Designing a nanobody against CheX

The target was the chemotaxis phosphatase CheX from Anaerosporobacter.

Target sequence: MNQLTLDVGELFINIYKEVTAYLSCVELKDVLPFEVEGDCISGRIETKPDAPYDLVLFCCMSQELAKQIVNDMSNGNVSSQEDIIIYIKEYINIASGRAVSTINNHIGKSARFCIPEVQNGKLDIGATDRYESYASVFFRSEYGEMILKVAYTINCCLKLTDRV

Starting nanobody sequence: EVQLVESGGGLVQPGGSLTLSCAASGSTFSIYTMAWYRQAPGKKRELVAGISSSGRTEYMDSVKGRFTISRDNAKNSVYLQMNSLRAEDTAVYYCAAYDPKSDFEWYWGQGTLVTVSS

Predicted starting complex, target first:
Amino acid sequence: MNQLTLDVGELFINIYKEVTAYLSCVELKDVLPFEVEGDCISGRIETKPDAPYDLVLFCCMSQELAKQIVNDMSNGNVSSQEDIIIYIKEYINIASGRAVSTINNHIGKSARFCIPEVQNGKLDIGATDRYESYASVFFRSEYGEMILKVAYTINCCLKLTDRV
Amino acid sequence: EVQLVESGGGLVQPGGSLTLSCAASGSTFSIYTMAWYRQAPGKKRELVAGISSSGRTEYMDSVKGRFTISRDNAKNSVYLQMNSLRAEDTAVYYCAAYDPKSDFEWYWGQGTLVTVSS
């Protein structure tokens, strides 16, 4: 039996597509990187300090896409920006949590995430050169764009793939 | 930091062809997504074609079938073959590079002018 490699970029692509389609009527299409412009809502989620590996995800999405996802998640029952932020925290937690669960099962370690931070506008990503590996994922949809940046140091036999 | 230098622009008749070249500095070229953007006078700069580090390509609809992007990692170069040129292809063409380690930052060339006129 051949050892399977885990492509972290592809993992996040597939999981975000699946979770988005499960939680909403939005279809995400992965595309090549594009220059980001416009107003956004951003999130950050990272592994707990005592985790057996380090992973941080940044998510930036257009306000219109965020509103559509949240409208579908809430069956139209959310309209305030404050509530949208709460639902986007849950969205990021569900999708990224599934990704980390898959990584944990693959490598035999048990990392968990801290609570996501979400805000209007861009988050300061800061310097990411302290991480050994990176993946950037760009999506388009009918309602706008979403971008993920994943930085990680896992120190195992995972295949390092940089999706650009 | 990467530096990008475009060449190959010029005046061409409708239906003609041009090849644009972009030479990149640096040993990290192989990890970048490379792209060509263009900007016509009075219009927004638009993505024309892109090519990933693994060779996956994407094109704007109006250039599909006419333009081909390619890369040569041994020469740190990216190319745009433009065939069946039309007047609406007249623009300054910019080579661009996306570094996956950056904070969503792009590096840009100085641009090369393509004029398509009869």

All structures and binding effects here were predicted by a model, and experiments might tell a different story.

We begin with T to L at position 33 and Y to M at position 98 of the nanobody, numbering sequentially along each chain. With these mutations, affinity was predicted to fall far below the baseline, here the starting design. The binder's T33, in CDR1, had rested against target P33 and V164. Its Y98, in CDR3, had packed against target P33, S136 and F138 and hydrogen-bonded to S136. The variant had no reliable placement on CheX. Methionine lacks tyrosine's ring and hydroxyl, a plausible cause, though the larger leucine could have contributed.

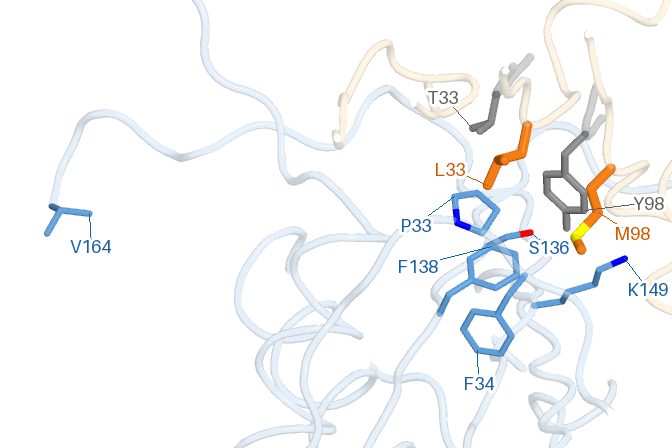
Binder Y to M at position 98 and T to L at position 33, with old side chains gray, new ones orange, and target residues including P33, S136 and F138 blue. Dashes in these pictures mark polar contacts in a single prediction; the text follows the consensus of the predictions, so the two can differ.

In simulations of the complex, the variant with I to F at position 51 and Y to T at position 98 bound far less favorably than the baseline. The binder's I51, in CDR2, had only grazed target L32, and no clear binding arrangement emerged after the change. Threonine kept a hydroxyl at position 98, but probably on too short a side chain to stand in for tyrosine.

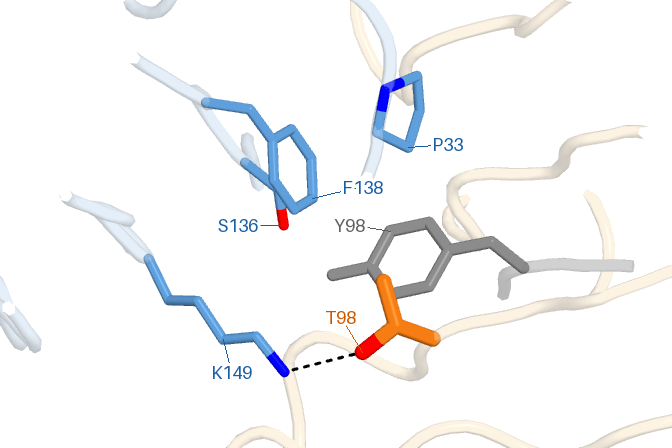
Binder Y to T at position 98, with target P33, S136, F138 and K149.

The pairing of S to V at position 52 and W to L at position 106 was predicted to underperform the baseline. Binder position 52 lost its faint touch on target L32 and V164. The binder's W106 had covered target P33, F34 and E35, whereas the smaller leucine gave up P33, though it made a backbone hydrogen bond to E35. The nanobody also shifted. Its framework Y37 moved a hydrogen bond from the backbone of target E35 to that of P33, its R45 lost a salt bridge to E35, and its E58 approached the like-charged target D30. These costs may have outweighed new packing between binder L47 and target L32.

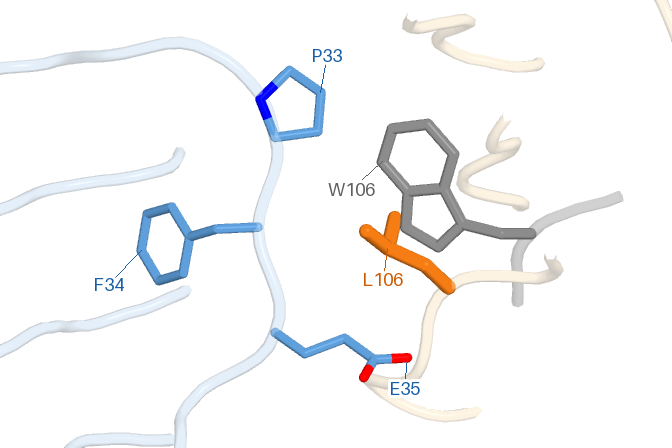
Binder W to L at position 106, with target P33, F34 and E35.

Against CheX, the variant with Y to K at position 98 and F to M at position 104 was predicted to perform far worse than the baseline. The binder's F104, in CDR3, had nestled against target I125, F138, I147 and K149. Both mutations traded rigid aromatic rings for flexible chains, which probably fitted this largely nonpolar surface poorly, although the new structure was too uncertain to confirm that.

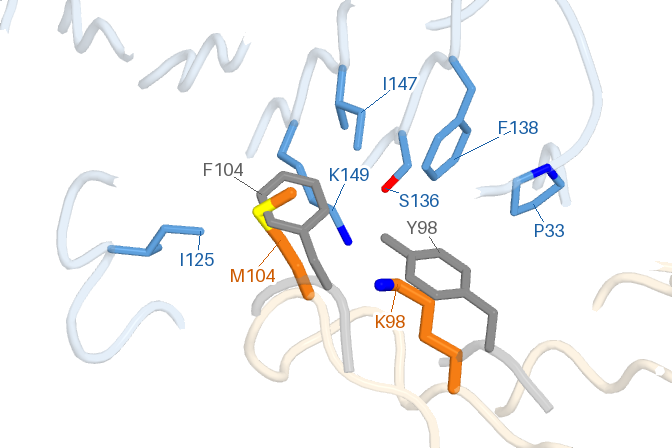
Binder F to M at position 104 and Y to K at position 98, with target P33, I125, F138 and I147.

Owing to E to F at position 58 and P to W at position 100, the modelled interaction was severely undermined. The binder's E58, in CDR2, had lain against target V31 and L32 and hydrogen-bonded to the L32 backbone. Its P100 had made a backbone hydrogen bond to target S136 and touched D162 and V164. No dependable complex remained. Phenylalanine's side chain could not replace glutamate's hydrogen bond, and tryptophan may have been the wrong shape for its site.

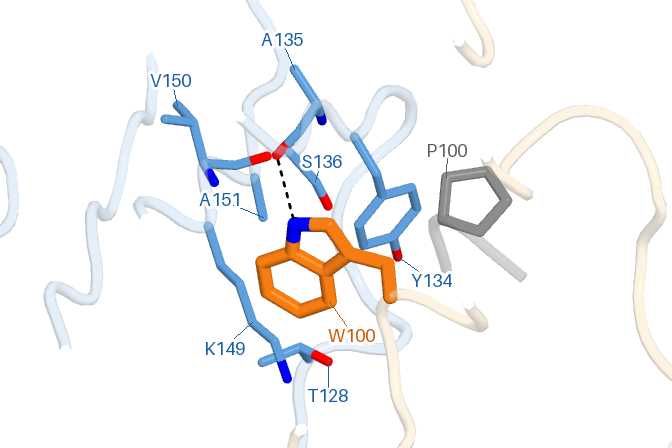
Binder P to W at position 100, with target Y134, A135, S136 and K149.

With G to W at position 50 and Y to V at position 98, affinity was expected to drop far below the baseline. The binder's G50 had just brushed target L32, and the variant could not be placed with confidence. Tryptophan may have crowded a spot that had held no side chain, while valine offered neither tyrosine's reach nor its hydroxyl.

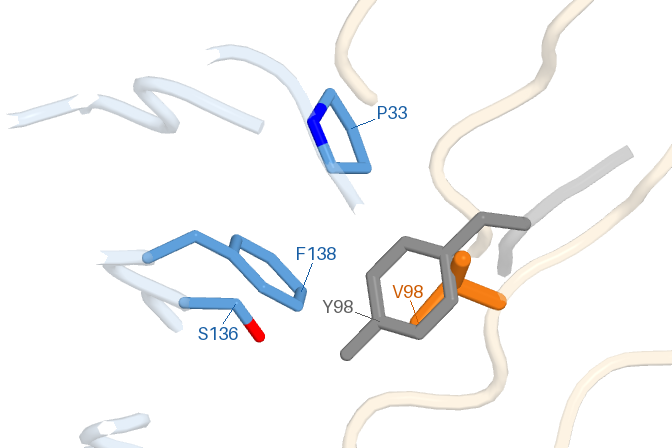
Binder Y to V at position 98, with target P33, S136 and F138.

In simulations, the variant with I to V at position 31 and R to N at position 56 bound much less favorably than the baseline. The binder's I31 had hardly met target V164, and its R56 had sat near the like-charged target R163. Removing that repulsion might have helped, yet no convincing complex formed. The contacts did not explain this result.

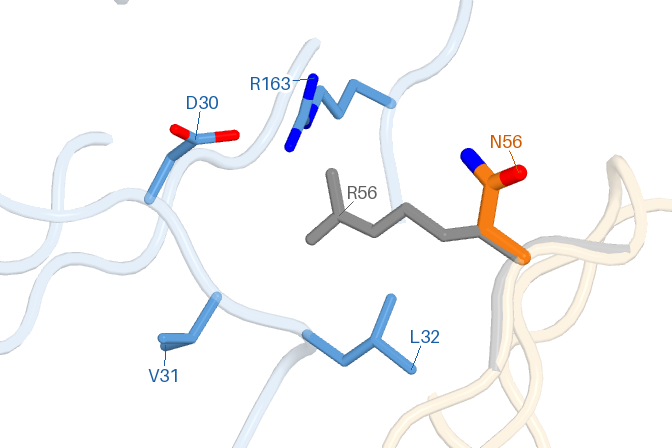
Binder R to N at position 56, overlaid on the earlier complex, with target D30, V31, L32 and R163.

The combination of P to R at position 100 and K to Y at position 101 was predicted to outperform the baseline, and was carried forward. The binder's R100 kept a backbone hydrogen bond with target S136, packed against P33 and hydrogen-bonded to the V31 backbone, a role suited to arginine's length and polar tip. Binder position 101 exchanged target Y134 and K149 for A135 and R163. As the nanobody shifted, its F104 gained target Y134, V150 and A151, while its Y37 and S102 lost hydrogen bonds and its D103 left target I125. The gains apparently prevailed, though neither mutation could be credited alone.

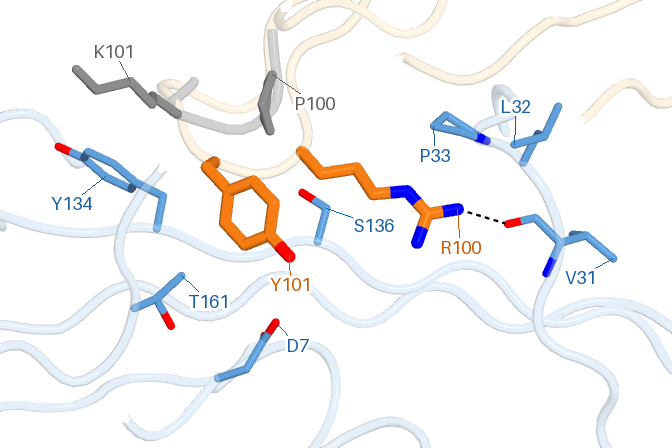
Binder P to R at position 100 and K to Y at position 101, with the old binder overlaid on the new complex, near target V31, P33, Y134 and S136.

Against the target, the variant with T to S at position 33 and S to A at position 102 performed better than the baseline in the predictions, and replaced it. The binder's T33 had by then been touching target L32 and P33, and serine kept only P33. Its S102 had skimmed target Y134 and R163, and alanine skimmed only Y134. Smaller side chains may have let the loops settle, but the contacts offered no clear explanation.

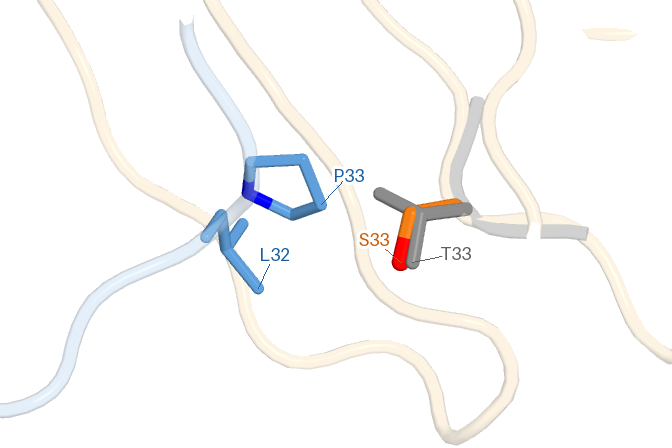
Binder T to S at position 33, with target L32 and P33.

Because of Y to F at position 101 and F to I at position 104, the predicted interaction was greatly weakened. In this baseline, the binder's Y101 only lightly touched target D7 and Y134, while its F104 lay against target T128, Y134, K149, V150 and A151. The variant's position was unresolved. Branched isoleucine probably covered that patch less well than a flat ring, though the lost hydroxyl at position 101 may also have mattered.

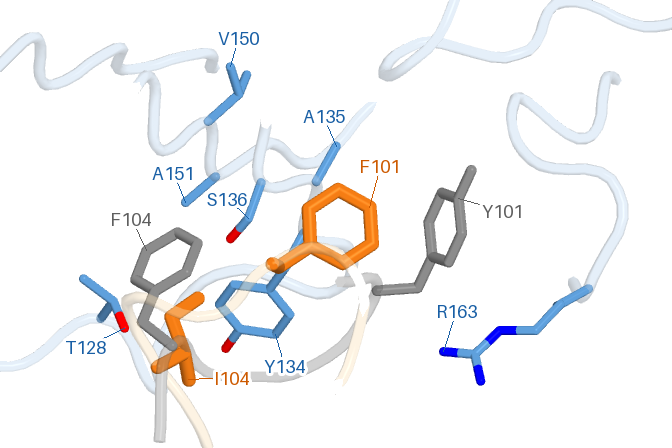
Binder Y to F at position 101 and F to I at position 104, overlaid on the earlier complex, with target T128, Y134, V150 and A151.

With I to V at position 31 and D to P at position 103, affinity was predicted to increase, and this variant became the baseline. Binder position 31 made no lasting target contact before or after. The binder's D103 had scarcely reached target Y134, whereas proline packed against it, and binder Y101 gained a hydrogen bond to target D7. Proline plausibly offered the aromatic ring a nonpolar face and stiffened CDR3, although its effect was not isolated.

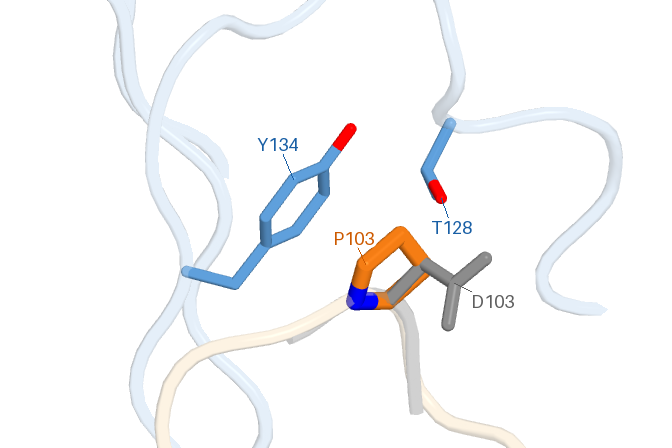
Binder D to P at position 103, with target T128 and Y134.

In simulations, the variant with R to P at position 100 and P to D at position 103 bound far less favorably than the baseline. Both mutations restored starting residues. The binder's P100 retained the backbone hydrogen bond with target S136 but lost arginine's contacts with V31, P33 and F138. Its D103 left target Y134 and merely grazed T128, and its Y101 lost the bond to target D7. This suggested that those side-chain contacts had been valuable together.

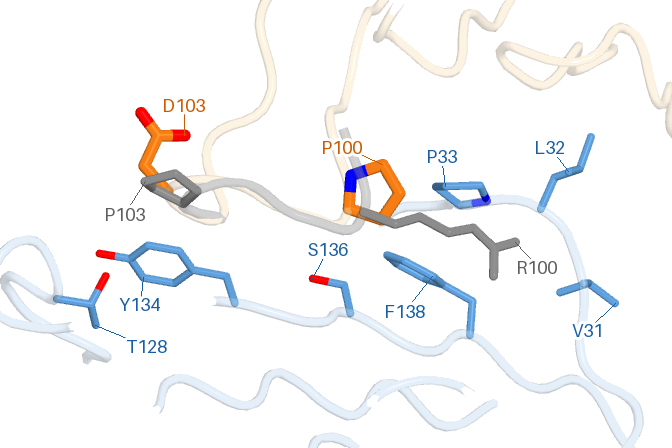
Binder R to P at position 100 and P to D at position 103, with target V31, P33, Y134 and S136.

Taken together, R to P at position 100 and F to W at position 104 were predicted to fall short of the baseline. The binder's W104 met the same target residues as phenylalanine had: I125, T128, Y134, K149, V150 and A151. Its P100, however, only brushed target Y134 and S136, and its Y101 again lost target D7. Losing arginine seemed the likelier cause, leaving tryptophan's own effect unknown.

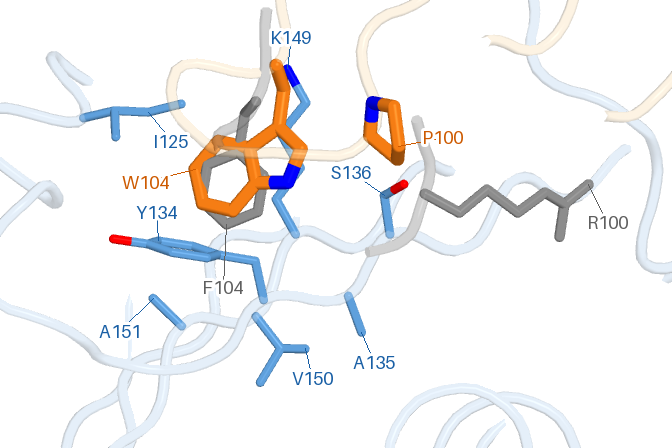
Binder F to W at position 104 and R to P at position 100, with target I125, Y134, S136 and K149.

Against CheX, the variant with A to Y at position 102 and F to D at position 104 was computed to perform far worse than the baseline. The binder's A102 had made only glancing contact with target Y134, and no trustworthy arrangement emerged for the new residues. Aspartate put a short, charged group where phenylalanine had packed broadly, which was probably costly, and tyrosine may have added crowding.

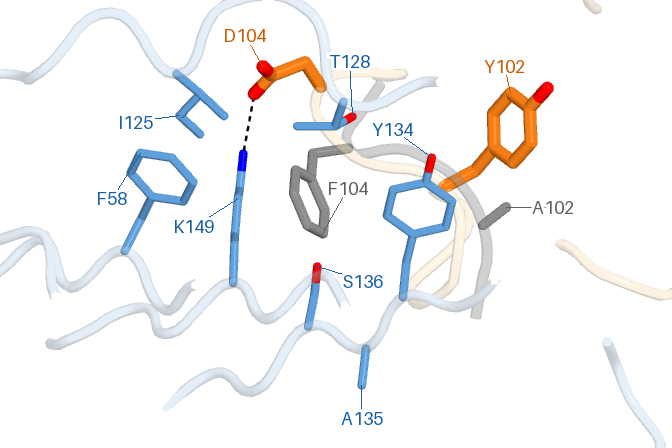
Binder F to D at position 104 and A to Y at position 102, with target I125, T128, Y134 and K149.

As a result of S to Y at position 52 and Y to T at position 98, the modelled interaction was badly undermined. The binder's S52 had sat at the edge of target L32, while its Y98 had still held target P33, S136 and F138. As with every variant lacking Y98, no reliable complex appeared. That pointed to the lost tyrosine, although a second mutation had always accompanied its removal.

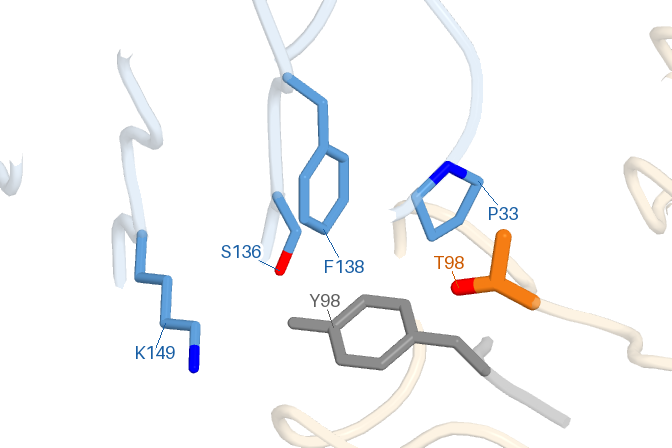
Binder Y to T at position 98, with target P33, S136, F138 and K149.

The best design overall carried I to V at position 31, T to S at position 33, P to R at position 100, K to Y at position 101, S to A at position 102 and D to P at position 103. It was predicted to bind far better than the starting nanobody, with a confidently modelled interface.

Final nanobody sequence: EVQLVESGGGLVQPGGSLTLSCAASGSTFSVYSMAWYRQAPGKKRELVAGISSSGRTEYMDSVKGRFTISRDNAKNSVYLQMNSLRAEDTAVYYCAAYDRYAPFEWYWGQGTLVTVSS

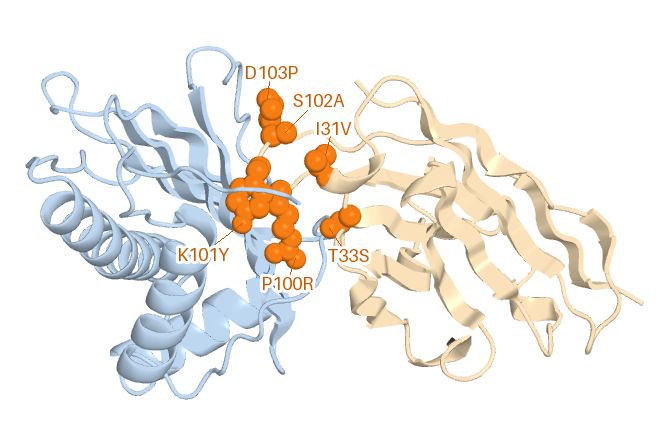
The whole final complex, with the target pale blue, the binder pale orange and side chains that differ from the start as orange spheres.

So what did CheX want from a binder? The predictions favored an interface carried mainly by CDR3, with large aromatic side chains. The binder's Y98 supplied a ring for target P33 and F138 and a hydrogen bond to S136. Its F104 covered the target patch around I125, Y134 and K149, and its W106 lay along target P33 to E35.

Around these, the predictions favored a long hydrogen-bond donor, R100, reaching the backbone of target V31, a tyrosine at binder position 101 bonding to target D7, and a proline at 103 against target Y134. Small side chains suited binder positions 33 and 102. In CDR2, the binder's R56 packed against target L32, and its E58 accepted a hydrogen bond from that residue's backbone.

The predictions argued against removing the rings at binder positions 98, 104 and 106, returning to proline at 100, or adding bulky aromatics at 50, 51, 52 and 58. Because the mutations came in pairs, each of these single-position preferences remained an inference.